Reading a minibinder's interface with a response regulator

A tryptophan in a loop, flanked by a proline and an asparagine, is the most distinctive residue of this site on a response regulator from Bacteroidota. Nearby runs a helix bearing both greasy and acidic side chains. The binder is a helical protein of 72 residues.

Target: MSMDPKFRSMSELPKVLYVDDEEINLELLQLTFKNELQIYTAITAQEGLKILSNNQDIHVVITDLKMPDMDGLDFIKEVKSSYGDKDCVLLTAFLESEAILEGFSKELIFRYLMKPWNKDELYSTILEAYNH

Starting binder: SGLSEEELVERARRGIRVAAEYLLRNDEEDLVPEFIEIVARKYFPEEERREIKRLLAEAAAEGLEEARRRAQ

Structure prediction before any mutation:
């Protein structure tokens, strides 16, 4: 299915910010969801914050956990502090991250998902956040 | 970036290998050639693209074989 039938045009597709310090991951997610989402990408947390400040209608934020300087948890804290209405999804490849995340406030993180991500699971998660 | 060409190629090959595994798992294997084209066009100069796409196709094949092996 190219486009979810409840959206009548590409401009109506959910807007999502994806932050990851590996450029090829950004390209992969954009290609995978090119017909389902309007994806904004950032290579750093600071670039992501700038995108949010210029695009207030982005309501779903996806971030990798491990990033240099400002990691995904610090980024989510900053997003929620500055834009309390945004739902944040954390992607991580680290199994030990689950133990760390158990102590983290569920009010800050909408969902944690393990990499490698599954397209249907990630899309469903994004739609849940988008309608939240 | 500040990466040497050799380092950029190696990073692209690793990324493509992983991406091919992701695409296979998501029943999107037919997007692999398009992804190779995107990466080659975005990160490498035109005169290098034919050779780069060949190298990336090799990396993709490695990723697809590894993903099929793990699925069995």
């Amino acid at each position: 299915m190219s486009m979810d039938p409840k959206f009548r045009s590409m401009s109506e597709l959910p807007k999502v910010l994806y932050v990851d310090d590996e450029e090829i991951n950004l390209e992969l997610l954009q290609l995978t969801f090119k017909n389902e989402l309007q994806i904004y990408t950032a290579i750093t947390a600071q670039e992501g914050l700038k995108i949010l400040s210029n695009n207030q209608d982005i309501h779903v934020v996806i971030t990798d956990l491990k990033m240099p300087d400002m990691d995904g948890l610090d980024f989510i804290k900053e997003v929620k502090s500055s834009y309390g209405d945004k739902d944040c999804v954390l992607l991580t490849a680290f199994l030990e991250s689950e133990a760390i995340l158990e102590g983290f406030s569920k009010e800050l993180i909408f969902r944690y998902l393990m990499k490698p991500w599954n397209k249907d699971e990630l899309y469903s998660t994004i739609l849940e956040a988008y309608n939240h | 970036s500040g990466l040497s060409e050799e380092e950029l190629v190696e990073r692209a090959r690793r990324g493509i290998r992983v991406a091919a595994e992701y695409l296979l798992r998501n029943d999107e294997e037919d997007l692999v050639p398009e992804f190779i084209e995107i990466v080659a066009r975005k990160y490498f100069p035109e005169e290098e693209r034919r050779e780069i796409k060949r190298l990336l196709a090799e990396a993709a094949a490695e990723g697809l074989e590894e993903a099929r092996r793990r699925a069995q």

The structures and binding effects below come from prediction, so they are presumably sensible estimates, but none has been measured.

At the start, the binder's first helix reaches the target's I24 and L28 and the stretch from P116 through the tryptophan, W117, to K119. Its second helix lies along the target's E23, I24, E27, L28 and L31. Each step changes binder residues in the template, the best design so far, and is judged against it.

Q: What does G15F/N26L do to the starting design?

A: It scores far below it, and the model finds no reliable placement for the binder. The binder's N26 hydrogen-bonds to the target's N118 and to the backbone of W117 and K119, which a leucine side chain cannot do. Binder G15 only grazes target I24, and a ring there may crowd it. Either change could be responsible.

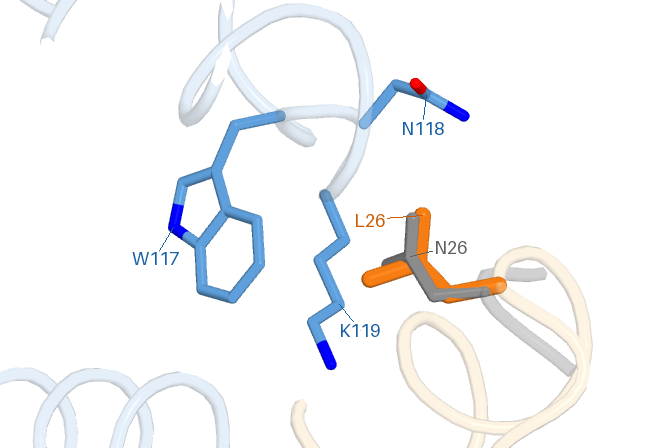
N26L is laid onto the template's pose beside target W117, N118 and K119, with the old side chain gray, the new one orange and target residues blue. Only one of the repeated predictions is pictured each time, with dashes for its possible hydrogen bonds; the text follows the consensus of the predictions, so the two can differ.

Q: What happens with F35N/V39E in the second helix?

A: The predicted effect is strongly negative, with no trustworthy pose. In the template, binder F35 rests against target I24, E27, L28 and L31, and binder V39 against I24. An amide and an acid would plausibly cover this largely greasy patch poorly.

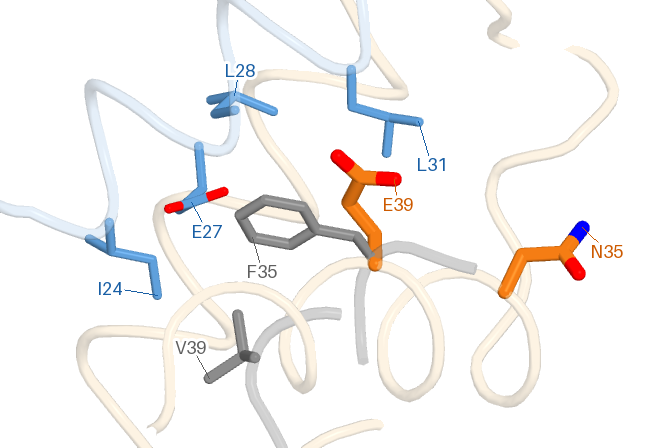
F35N/V39E is overlaid on the template's pose with target I24, E27, L28 and L31.

Q: How does F35M/Y43N fare?

A: It ranks far better and becomes the template. Binder M35 meets the same target residues as the phenylalanine did, while N43 gives up the tyrosine's contact with target E23. Elsewhere, binder I38 gains contact with target E27, K42 adds a salt bridge to target E23, and N26 loses its bond to the target's W117 backbone. Flexible methionine may let the helix settle more comfortably, but the credit belongs to the pair.

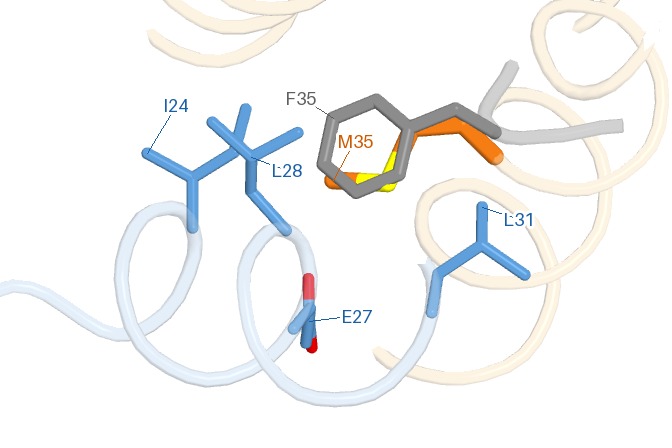
F35M is shown with target I24, E27, L28 and L31.

Q: With M35 and N43 in place, what comes of I38K/K42R?

A: The pair is computed to be very unfavorable. Binder I38 lies against target E27 and L31, whereas lysine hardly reaches them. R42 keeps the salt bridges to target E23 and E27. The lost hydrophobic packing at 38 is the visible cost, though arginine may contribute.

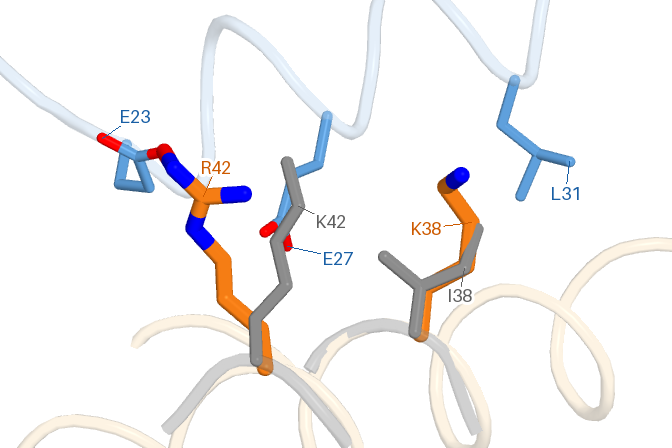
I38K/K42R appears beside target E23, E27 and L31.

Q: And if the combination is L23M/K42R?

A: This scores far below the template. Binder M23 keeps leucine's contact with target L28 and adds L31, while R42 retains the salt bridges but shifts its packing from target E27 to E23. Binder R25 gains contact with target P116, but A19 leaves target L28, I38 leaves target L31, and N26 loses its bond to target N118. These scattered losses suggest a disturbed fit.

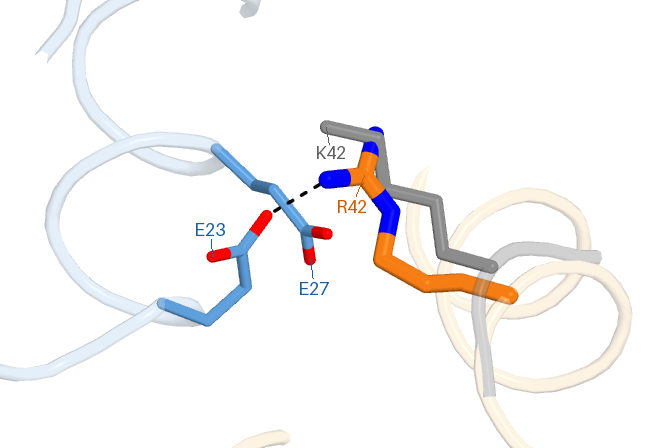
K42R is drawn with target E23 and E27.

Q: What is the effect of Y22F/V39L?

A: The design ranks worse. Binder F22 still sits against target L28, P116 and W117, L39 still meets target I24, and binder E28 even adds packing against target K119. One change removes a hydroxyl and the other adds bulk, but the contacts do not explain the decline.

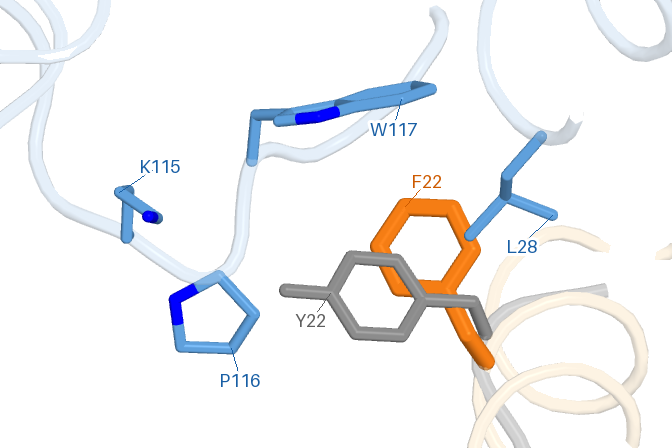
Y22F is shown among target L28, K115, P116 and W117.

Q: Where does N26D/K42Y leave the design?

A: It falls far below the template, and its placement becomes uncertain. Binder N26 hydrogen-bonds to target N118 and the K119 backbone, and aspartate, though similar in shape, has no side-chain hydrogen to donate. Tyrosine at 42 removes the positive charge facing target E23 and E27. Either loss could matter.

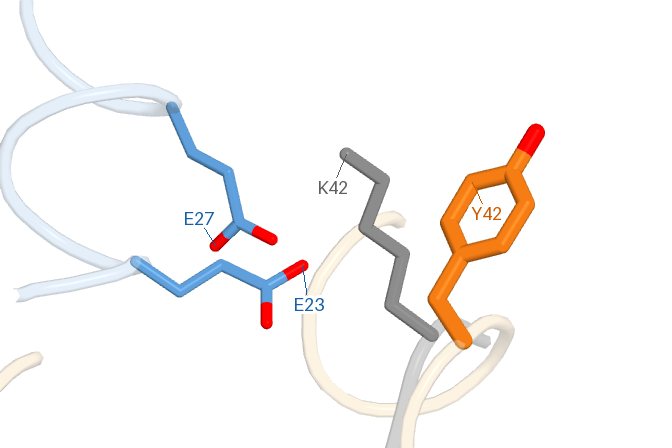
K42Y is placed on the template's pose next to target E23 and E27.

Q: What about A19L/L31I?

A: The predicted effect is large and negative, and no dependable pose emerges. Binder A19 touches target L28, where leucine may be too bulky. Binder L31 meets the target's own L31, and isoleucine, which branches nearer the backbone, may fit that spot and its helix less well.

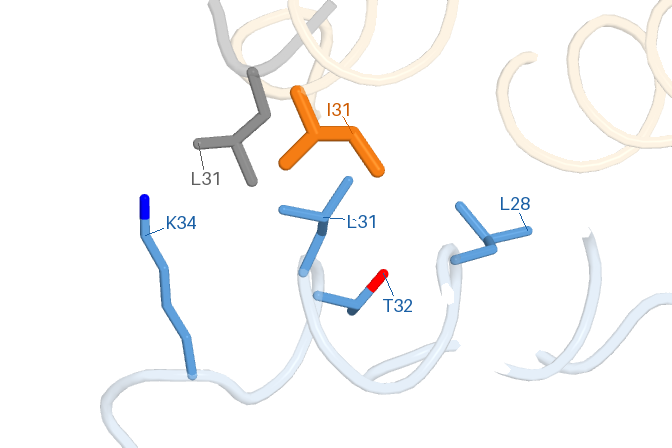
L31I is shown near target L28, L31, T32 and K34.

Q: How does R25Y/L31V compare?

A: It ranks much worse. Binder R25 only brushes target P116, while the tyrosine lies against target N118, and the shorter V31 still reaches target L31. Binder N26 trades its bond to target N118 for one to the W117 backbone, and K42 stops packing against target E27. The new ring may unsettle the bonding at the loop, although the valine could be equally costly.

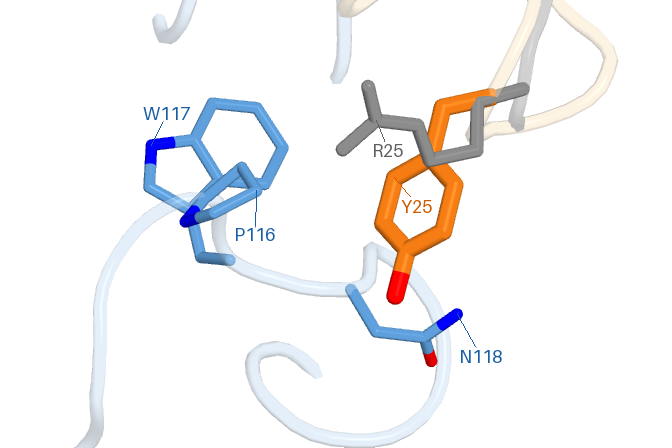
R25Y is drawn beside target P116, W117 and N118.

Q: What follows from pairing G15F/L31I?

A: The result scores far below the template, without a convincing pose. The changes put a ring where binder G15 skims target I24 and reshape the side chain facing target L31. Each has appeared in a poor pair before, but never alone, so their costs remain entangled.

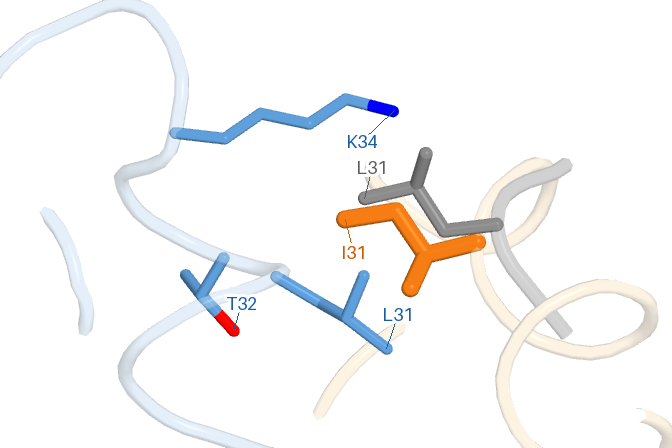
L31I appears with target L31, T32 and K34.

Q: What does Y22L/M35R bring?

A: It is computed to be highly unfavorable, and the binder cannot be placed with confidence. Leucine removes the ring that spans target L28, P116 and W117. Arginine brings charge to the binder position covering target I24, L28 and L31, a burial that nearby target E27 may be unable to offset.

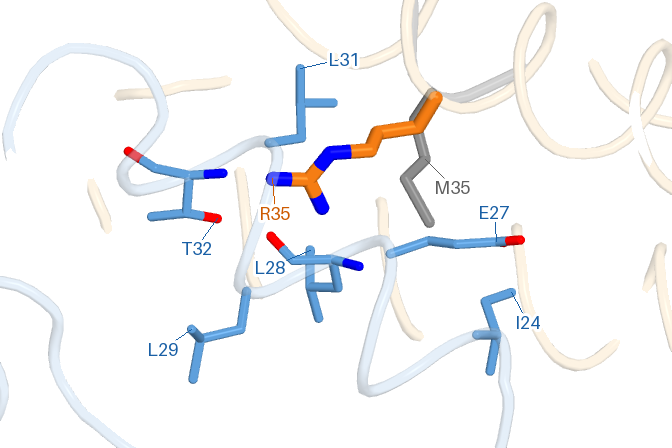
M35R is superimposed on the template's pose among target I24, E27, L28, L29, L31 and T32.

Q: How does the design respond to I16N/E28I?

A: It ranks far worse, with no settled pose. Binder I16 offers a hydrophobic surface to target I24, and binder E28 forms a salt bridge with target K119. Making the first polar and the second greasy probably mismatches one or both partners.

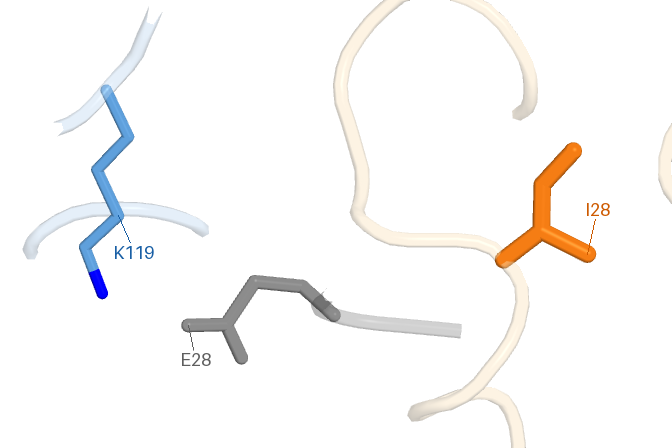
E28I is laid onto the template's pose beside target K119.

Q: And G15V/K42Y?

A: The predicted effect is sharply negative, and the pose is again unreliable. Valine adds bulk where binder G15 passes target I24, and tyrosine cannot replace lysine's salt bridges to target E23 and E27. Crowding and lost charge are both plausible causes.

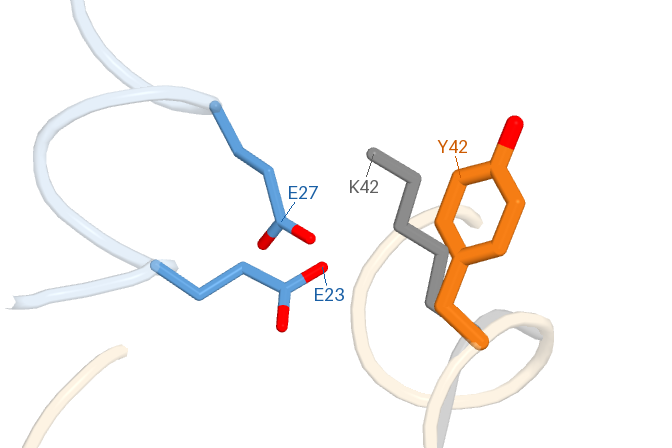
K42Y is overlaid on the template's pose with target E23 and E27.

Q: What happens with E28M/L31P?

A: It scores far below the template and yields no credible pose. Methionine removes the binder's charge facing target K119. Proline replaces the leucine that meets target L31 and, lacking a backbone amide hydrogen, may also distort the binder's second helix.

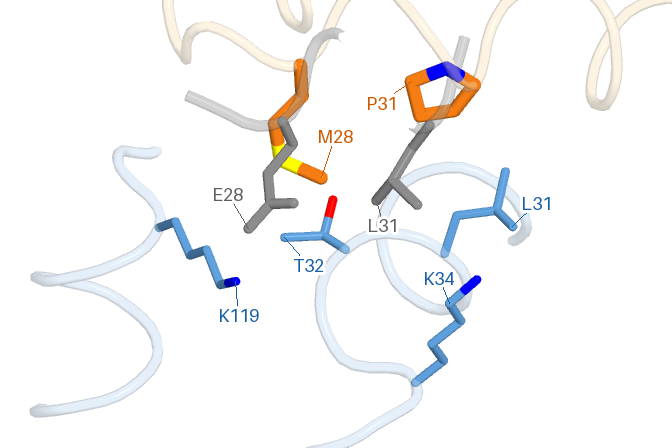
E28M/L31P is shown with target L31, T32, K34 and K119.

Q: What comes of E28D/N43F?

A: The pair is computed to be favorable and becomes the template. Binder D28 keeps the salt bridge to target K119 with a shorter side chain. F43 lies against target E23 and I24, where asparagine had no lasting contact. Binder R11 gains a salt bridge to target E22 and K42 packs against target E23, while N26 loses its bond to target N118. Extra hydrophobic cover is a plausible source of the gain, but neither change is tested alone.

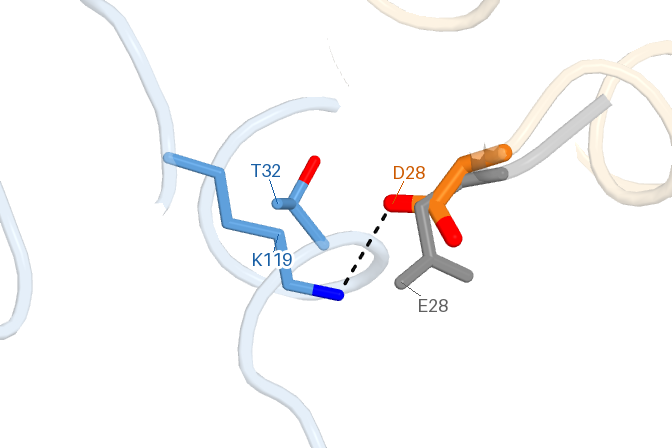
E28D is drawn beside target T32 and K119.

Q: With D28 and F43 carried forward, what does G2N/I16M do?

A: It ranks about level, and the template stays. Binder position 2, in a loop, makes no lasting target contact as either residue. I16 has none in this template, and methionine merely grazes target I24, so the interface hardly changes.

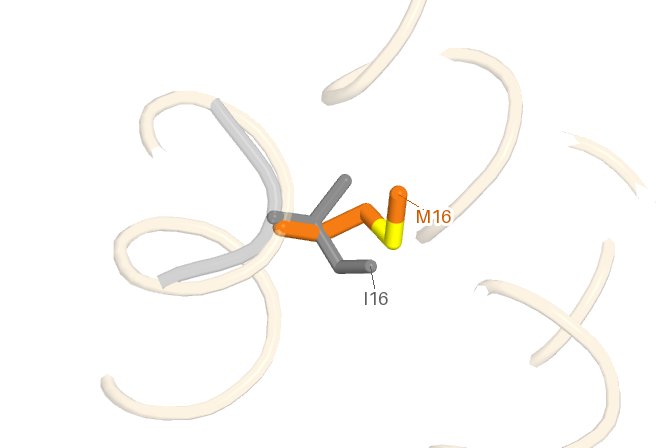
I16M is shown, with no target residue near enough to draw.

Q: How does R11Y/E48R fare?

A: It scores below the template. Binder Y11 gains contact with target I24 but gives up arginine's salt bridge to target E22. Position 48, in the binder's third helix, stays out of steady contact either way. The lost charge pair may outweigh the new packing, though reversing the charge at 48 could act indirectly.

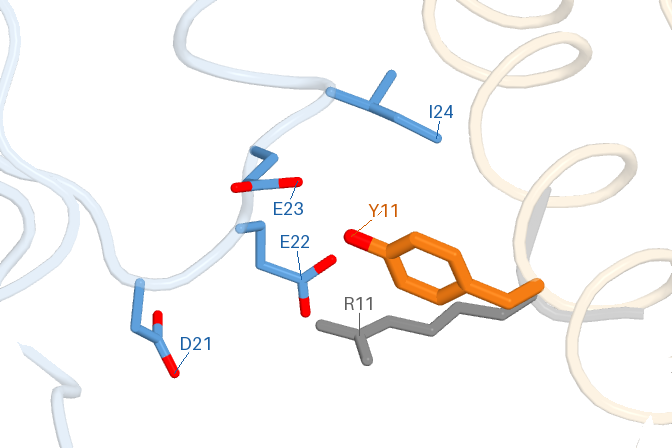
R11Y appears with target D21, E22, E23 and I24.

The best design overall comes from the E28D/N43F step and differs from the start by E28D/F35M/Y43F. It ranks far better than the start, and its interface is predicted with confidence.

Final binder: SGLSEEELVERARRGIRVAAEYLLRNDDEDLVPEMIEIVARKFFPEEERREIKRLLAEAAAEGLEEARRRAQ

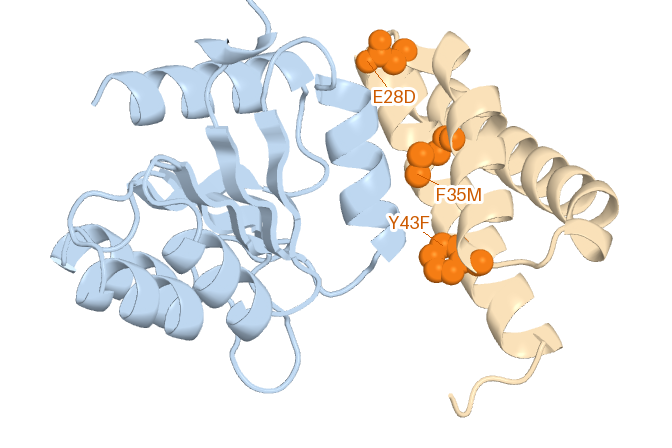
The whole final complex shows the target in pale blue, the binder in pale orange and the side chains that differ from the start as orange spheres.

What the predictions favor, bearing in mind that every change came in a pair, is hydrophobic cover for the target's I24, L28 and L31. On the binder, that means methionine at 35, leucine at 23 and 31, isoleucine at 38, valine at 39 and phenylalanine at 43, with a small alanine at 19 and glycine at 15. Toward the target's P116 to K119, they favor the binder's Y22 ring, R25 alongside it and N26 for hydrogen bonding to the backbone.

Around this patch, the favored design pairs charges: binder R11 with target E22, binder K42 with target E27, binder D28 with target K119 and binder E34 with target K34, although E34 is never varied. The predictions argue against polar or charged residues at binder positions 35, 38 and 39, added bulk at 15 and 19, early branching or proline at 31, and removing the charge at 11, 28 or 42. Even keeping a charge is no guarantee, since both designs with arginine at 42 rank far worse than their template.